# Antibody substitutions at a TusC interface

The target is the Protein TusC homolog from Aliivibrio fischeri: MNRLGFVFQSAPHSTSKGREGLDAILAASAYSEDIQIFFIGDGVLQLLKNQEPEKILSRDYISGFKMLELYDLEEIFVCQNAMGNRGIKEEYLLIDVDSISNKDINEKLSQCDQIMVF

The starting antibody Fv, with heavy (HC) and light (LC) chains each numbered sequentially: VH: EVQLVESGGGLVQPGRSLRLSCTASGFDLEDYEMSWVRQAPGKGLEWVAEIESFGPIVHTEYAESVKGRFTISRDDSKSIVYLQMNSLRTEDTALYYCTRGGPLTTGKSSSDYYHMEVWGKGTTVTVSS VL: DIQMTQSPSSVSASVGDRVTITCRASQSIYPLLNWYQQKPGKAPKLLIYAADKLQSGVPSRFSGSGSGTDFTLTISSLQPEDFASYFCQQALTAPFTFGGGTKVEME

Structure prediction before any mutation:
């Protein structure tokens, strides 16, 4: 079994890491059915719905995270602390995720054969 | 009962180093985001750094004013958070608070948590020639 | 980094007064803003999170409002225990910067 873990920890507009990570997941989905995706720290901001009515965002790749559901990537997790400490509710997110504890994230990551961080 | 106790402050000369410790009790450090916030004498609050651990993944963030000089770390087995402060400057003079992110409710649908719910009493760092 | 501009820097007021404190972010932070109270010699205490939600145990005379870049903390009828310093903090993204603070003093 080759379980791949993808961890997003960077905010969307300060770096290209979110785009790089999404591209890597979509490429890996052609070769693996066992992919787990994690959003921690500022990484949870990658999933926020657009709430800036005055400006068009350079967030085209952010809407691309909706494609994870279309590719049957259902193991998508967010850090409870990242959500709670910011006051972000699950209804603010672009996609359905499981909000889980640090212990649960640690356990899931320990079961991954390879972990990529973005 | 939940407590945070800071230690390691003192008087040091510019350019020197100090390591602050934050001893946590009453909760499992592994489950929480931990931060340092400082307050210069008679001044406002300044967020310094944060750390959160997920097994092999350690997430840290720093204020620009300390990036490259300060390192936040933790030892979950000892329930201690550290702040290693190198190349200290006079503007680093402050009372340094250790903080824990707010409590997670009983469920994922209860996202009314907030940042920095538990604070220690602080430890004083004075950087002076 | 997101700059948080807080005003006024101080206010002199009497018990019973309405006190209003404002905070402006250099960019939109949605409603992701916290307010803290700090009494002399004590650690800060969270009052309001997500711009307008009262932390448990905080009296209803405290209220918050705002979204985007402009935020307000209001104390509807100042009490003796409310003489303190107040700080806003943006909670959107690291570094989670604070405003400069407002000291509420007895007139």
């Amino acid at each position: 079994m080759n379980r791949l873990g993808f961890v997003f920890q960077s905010a969307p507009h300060s770096t290209s890491k979110g785009r790089e990570g999404l591209d890597a997941i979509l490429a890996a989905s052609a070769y693996s059915e066992d992919i787990q995706i994690f959003f921690i720290g500022d990484g949870v901001l990658q999933l926020l719905k657009n709430q800036e009515p005055e400006k068009i965002l350079s967030r085209d790749y952010i809407s691309g995270f909706k494609m994870l559901e279309l590719y049957d990537l259902e193991e998508i997790f967010v850090c409870q602390n990242a959500m709670g400490n910011r006051g972000i509710k699950e209804e603010y997110l672009l996609i359905d995720v499981d909000s889980i504890s640090n212990k649960d994230i640690n356990e899931k990551l320990s079961q991954c054969d390879q972990i990529m961080v973005f | 009962e939940v407590q945070l106790v800071e230690s390691g402050g003192g008087l040091v000369q510019p350019g020197r180093s100090l390591r602050l410790s934050c001893t946590a009790s009453g909760f499992d450090l592994e489950d929480y985001e931990m931060s340092w916030v400082r307050q210069a004498p008679g001044k406002g609050l300044e967020w310094v750094a944060e750390i959160e651990s997920f097994g092999p993944i350690v997430h840290t963030e720093y204020a620009e004013s300390v990036k490259g000089r300060f390192t936040i770390s933790r030892d979950d087995s000892k329930s201690i958070v550290y702040l290693q402060m190198n190349s200290l400057r006079t503007e680093d003079t402050a009372l340094y608070y250790c903080t824990r992110g707010g409590p997670l409710t009983t469920g994922k649908s209860s996202s009314d948590y907030y940042h920095m719910e538990v604070w220690g009493k602080g430890t004083t760092v004075t950087v002076s020639s | 980094d997101i700059q948080m501009t807080q005003s006024p820097s101080s206010v002199s007021a009497s018990v019973g007064d309405r006190v209003t404190i404002t905070c402006r972010a250099s960019q939109s932070i949605y409603p992701l803003l916290n307010w803290y109270q700090q009494k002399p010699g004590k650690a800060p205490k969270l009052l309001i999170y997500a711009a307008d939600k009262l932390q448990s145990g905080v009296p209803s005379r405290f209220s918050g409002s705002g979204s985007g870049t402009d935020f307000t903390l209001t104390i509807s009828s100042l009490q003796p225990e409310d003489f303190a310093s107040y700080f806003c903090q943006q909670a959107l993204t690291a570094p989670f910067t604070f405003g400069g603070g407002t000291k509420v003093e007895m007139e």

All structures and binding outcomes here are computed predictions, not measurements.

## Across the binding loops

Round 1. HC D31 contacts target N81 and K103, HC F54 the patch around target I40 and I105, HC S111 target K89, and LC L92 target L45 and R86. Do D to H at HC position 31, F to L at 54 and S to I at 111, with L to H at LC position 92, weaken predicted binding?

Result: Yes, greatly, and no reliable pose emerges. Losing both a salt bridge and hydrophobic bulk may be responsible.

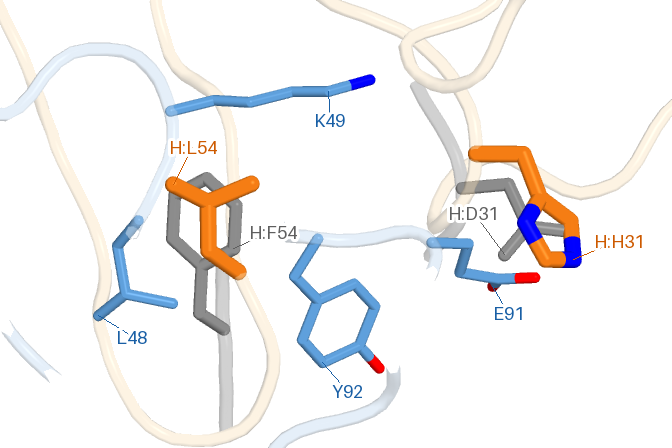
F to L at HC 54 and D to H at HC 31, with the old binder overlaid on the new pose (old side chains gray, new orange, target L48, K49, E91 and Y92 blue). Only one of the repeated predictions is pictured each time, with dashes for its possible hydrogen bonds; a bond that most other predictions lack is treated as absent in the text.

Round 2. HC E52 hydrogen-bonds to target N81 and N102, and HC H59 to target Q9. HC Y113 grazes target G84, and LC F96 rests against target R86. Does a variant with E to H at HC position 52, H to Y at 59, Y to S at 113 and F to D at LC position 96 retain less predicted affinity than the incumbent, still the starting design?

Result: Yes, far less. Its placement is uncertain, perhaps because those hydrogen bonds are disrupted.

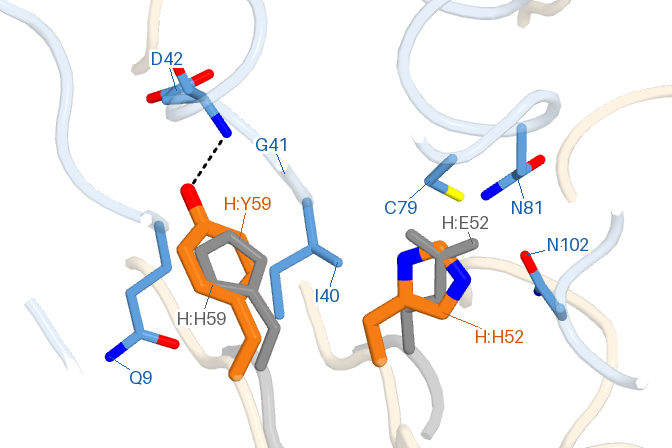
H to Y at HC 59 and E to H at HC 52, with target Q9, N81 and N102.

Round 3. HC D31 pairs with target K103, HC H59 meets target Q9 and G41, and HC K108 brushes target Q80 and S99. If D to Q at HC position 31, H to N at 59 and K to N at 108 were the only differences, would modelled binding remain the same?

Result: No, it would fall sharply, with no dependable pose. Positions 31 and 59 held the firmer contacts and are the likelier causes.

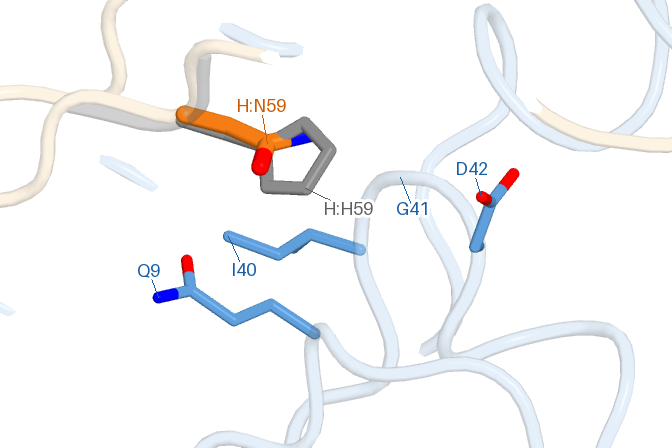
H to N at HC 59, with target Q9, G41 and D42.

Round 4. HC F54 covers target I40, C79, N102 and I105, HC Y114 has no stable partner, and LC A91 skims target N85 and R86. Can F to Q at HC position 54, Y to T at 114 and A to W at LC position 91 yield a variant predicted to out-bind the incumbent?

Result: No, it falls far short and docks unconvincingly. Polar glutamine may suit the largely hydrophobic patch poorly, and tryptophan may not fit.

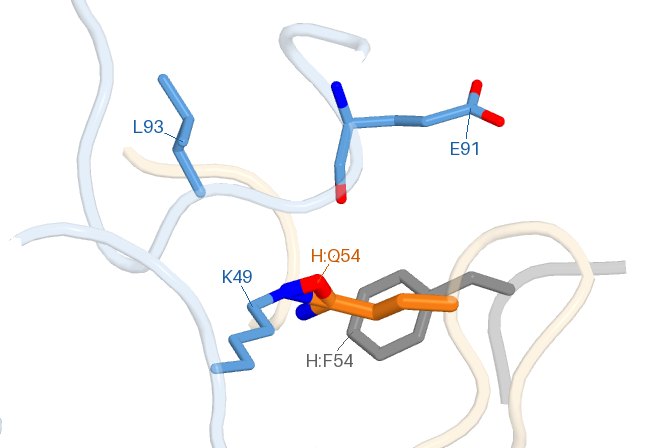
F to Q at HC 54, overlaid on the new pose, with target K49, E91 and L93.

## The HC CDR3 loop

Round 5. HC G101 grazes target N85, and HC L104 leans on target Q80. Do G to S at HC position 101 and L to H at 104 make a better or worse predicted binder?

Result: A better one, which becomes the incumbent. Neither new residue makes firm contact, but HC P56 reaches target L109, and LC K53 no longer sits near the like-charged target K89. The benefit may be indirect.

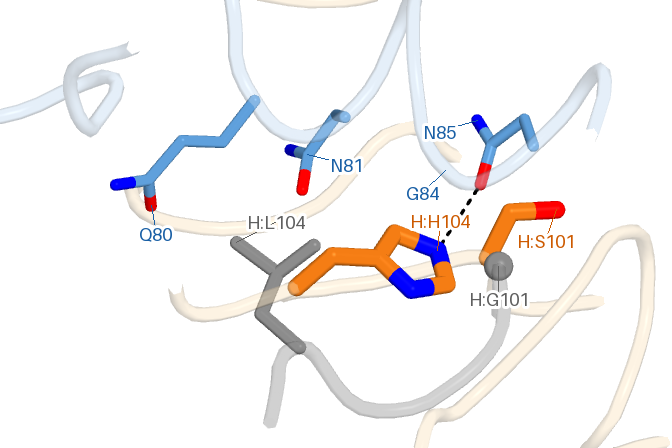
L to H at HC 104 and G to S at HC 101, with target Q80, N81 and N85.

Round 6. HC S101 brushes target N85, while HC T106 and E117 lack lasting contacts. Is predicted binding better after S to G at HC position 101, T to S at 106 and E to Q at 117, or not?

Result: Slightly better, and all are carried forward. LC Y30 gains target L48, while HC E30 loses target N106 and HC P56 loses target L109. These shifts do not explain the gain.

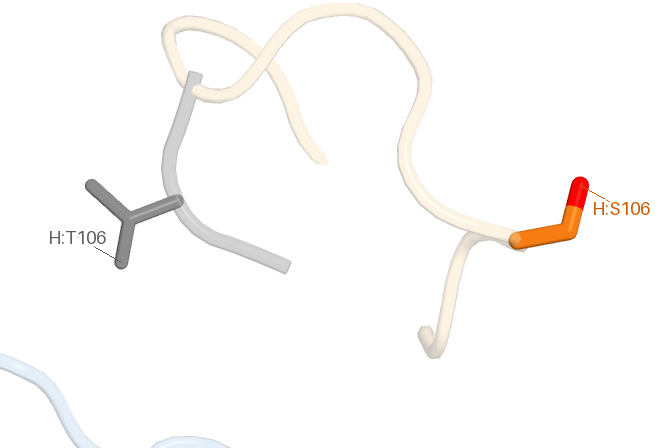
T to S at HC 106, overlaid on the new pose, with no target residue near enough to draw.

Round 7. HC H104 now hydrogen-bonds to target N81, and HC Y113 skims target Q80. Do H to L at HC position 104 and Y to E at 113 weaken predicted binding?

Result: No, it looks unaffected, and the incumbent stays. Leucine returns to target Q80, and glutamate finds no steady partner. New hydrogen bonds from HC E30 and D31 may offset the lost one.

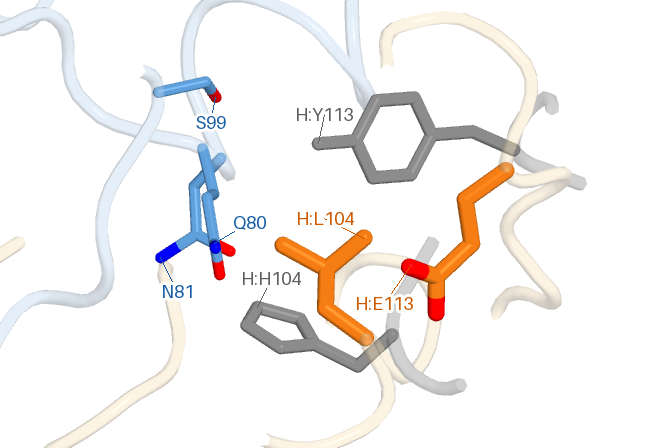
H to L at HC 104 and Y to E at HC 113, with target Q80, N81 and S99.

Round 8. HC H104 engages target N81, and HC H115 lies against target N85. Does a variant with H to L at HC position 104 and H to T at 115 retain less predicted affinity than the incumbent?

Result: Yes, it retains less. Leucine shifts to target G84 and G87 through K89, threonine loses target N85, and LC A94 loses its bond to target D42. Threonine may let the loop rearrange unfavorably, though it is not tested alone.

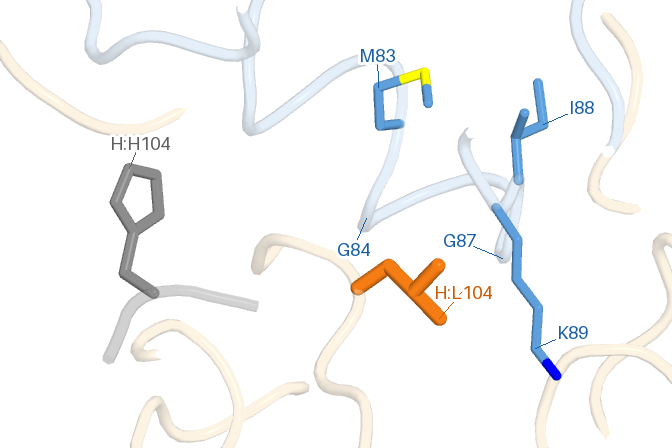
H to L at HC 104, overlaid on the new pose, with target G84, I88 and K89.

## Around target N85

Round 9. HC I57 grazes the hydrophobic patch around target V117, HC G101 and H115 border target N85, and LC L32 meets target G87 and I88. If I to M at HC position 57, G to Y at 101, H to Q at 115 and L to Q at LC position 32 were the only differences, would computed binding remain the same?

Result: Yes, roughly, so the incumbent stays. Methionine settles against target V7 and V117, and tyrosine against target N85, plausibly balancing the packing lost at both glutamines.

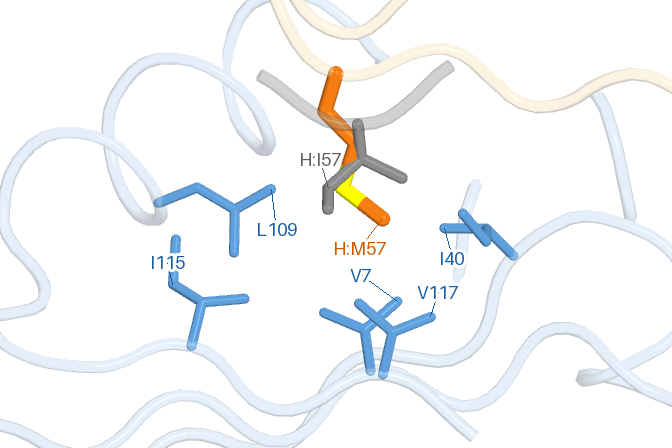
I to M at HC 57, with target V7, L109 and V117.

Round 10. The HC G102 backbone hydrogen-bonds to target N85, and LC A91 lightly touches target N85 and R86. Can a variant with G to L at HC position 102 and A to Y at LC position 91 out-bind the incumbent in the model?

Result: No, it falls far short, without a trustworthy pose. As in round 4, a large aromatic at LC 91 may crowd the interface.

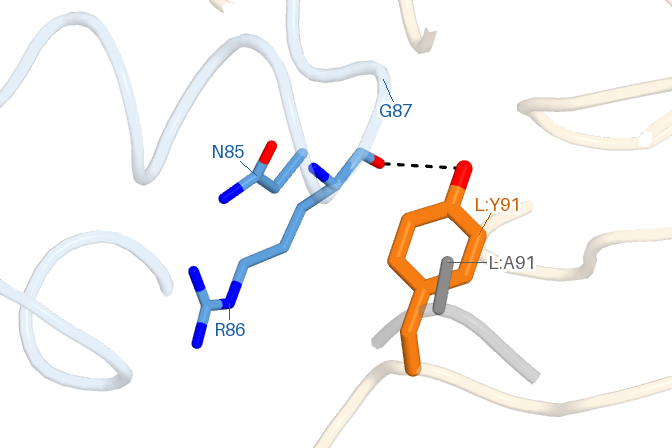
A to Y at LC 91, with target N85, R86 and G87.

Round 11. HC H59 sits against target Q9 and G41, and HC G101 brushes target N85. Do H to Q at HC position 59 and G to N at 101 make a better or worse predicted binder?

Result: A worse one. Glutamine keeps the hydrogen bond to target Q9 but loses the ring's packing. Asparagine bonds to target N85 as HC G102 stops doing so. The lost packing may outweigh the added polar contacts.

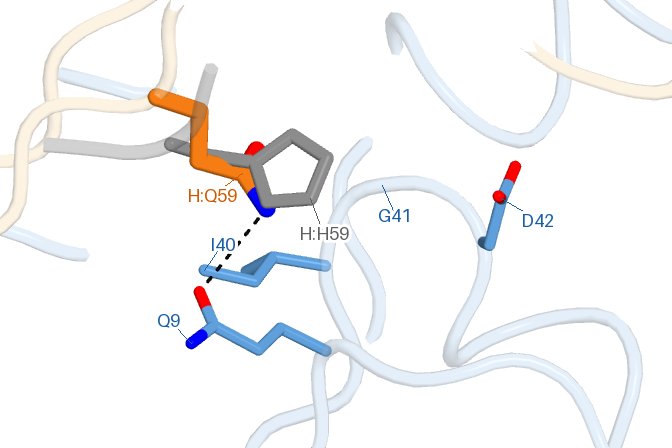
H to Q at HC 59, with target Q9, G41 and D42.

Round 12. HC E33, G102 and H115 contact target N85, and the LC A94 backbone bonds to target D42. Is predicted binding better after E to L at HC position 33, G to W at 102, H to N at 115 and A to H at LC position 94, or not?

Result: Not better but about unchanged, so the incumbent stays. Leucine meets target N81, histidine bonds to target D42, and tryptophan covers target G84 while keeping backbone bonding to target N85. These may compensate for the contacts lost at HC 33 and 115. Tolerance of bulk at HC 102 adds suspicion to LC 91 in round 10.

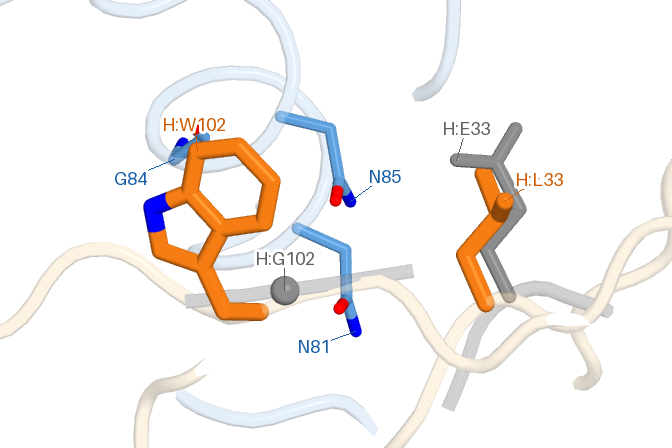
G to W at HC 102 and E to L at HC 33, with target N81, G84 and N85.

## Target N102, K103 and the rim

Round 13. HC D28 forms a salt bridge with target K103, which HC D31 also touches. HC F54 covers the patch around target C79, and LC Y30 meets target L48 and Q51. Do D to E at HC position 28, D to Q at 31 and F to L at 54, with Y to L at LC position 30, weaken predicted binding?

Result: Yes, they do. Glutamine bonds to the target K103 backbone, but the salt bridge disappears and the leucines miss target C79 and L48. Aromatic rings probably fill these surfaces better.

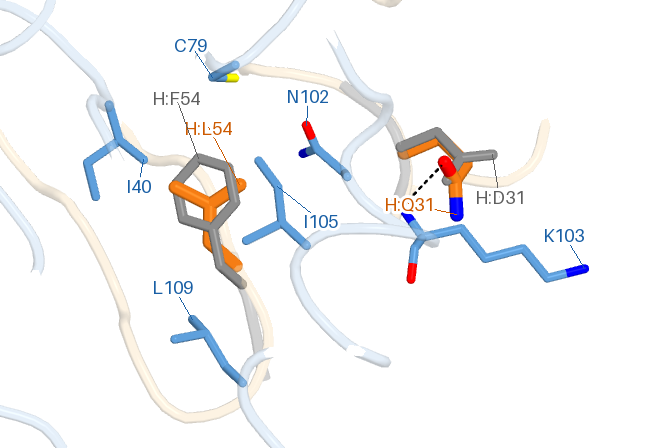
F to L at HC 54 and D to Q at HC 31, with target I40, C79, K103 and I105.

Round 14. The HC S53 backbone bonds to target N102, HC H104 bonds to target N81, HC Y113 grazes target Q80, and LC K53 has no steady partner. Does a variant with S to D at HC position 53, H to L at 104, Y to E at 113 and K to T at LC position 53 retain less predicted affinity than the incumbent?

Result: No, it holds slightly more and becomes the incumbent. Leucine lies against target Q80 and N81, aspartate brushes target N102, threonine brushes target K89, and glutamate stays free. The substitutions at HC 104 and 113 only tied in round 7, so the edge likely involves one or both of the others, perhaps by suiting nearby target lysines.

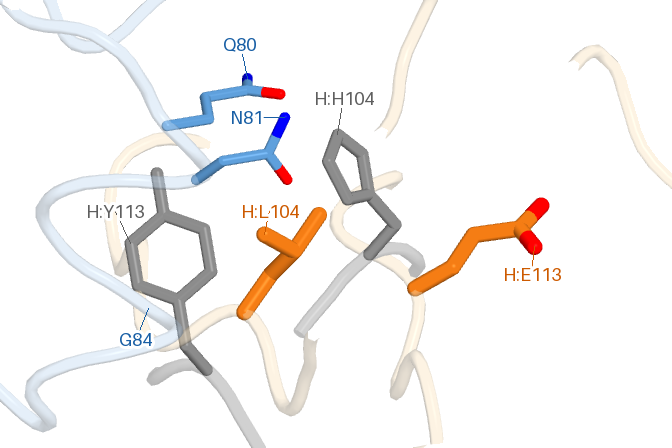
H to L at HC 104 and Y to E at HC 113, overlaid on the new pose, with target Q80, N81 and G84.

## The whole interface

The best design, built through rounds 5, 6 and 14, is predicted to bind far better than the start: VH: EVQLVESGGGLVQPGRSLRLSCTASGFDLEDYEMSWVRQAPGKGLEWVAEIEDFGPIVHTEYAESVKGRFTISRDDSKSIVYLQMNSLRTEDTALYYCTRGGPLTSGKSSSDEYHMQVWGKGTTVTVSS VL: DIQMTQSPSSVSASVGDRVTITCRASQSIYPLLNWYQQKPGKAPKLLIYAADTLQSGVPSRFSGSGSGTDFTLTISSLQPEDFASYFCQQALTAPFTFGGGTKVEME

Its net substitutions are S to D at HC position 53, T to S at 106, Y to E at 113, E to Q at 117, and K to T at LC position 53. None makes firm contact, suggesting indirect benefits.

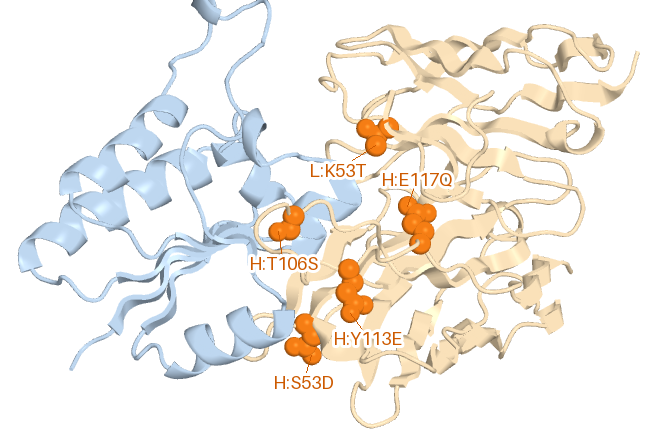
The final complex, with the target pale blue, the binder pale orange and side chains differing from the start as orange spheres.

The predictions favor an aromatic at HC 54 against target I40, C79 and I105, and nonpolar residues at HC 56 and 57 near target L109 and I115. They favor keeping acidic HC D28, E30 and D31 around target K103, HC E52 bonded to target N81 and N102, HC H59 against target Q9 and G41, and the HC 102 backbone bonded to target N85. Hydrophobic LC L32, L92 and F96 cover target I88, L45 and R86, while LC T93 and A94 hydrogen-bond to target D42.

The predictions disfavor combinations that put large aromatics at LC 91 or replace HC D31, F54 or H59, although none of these substitutions is tested alone. The modelled gains come from preserving this core and adjusting its edges.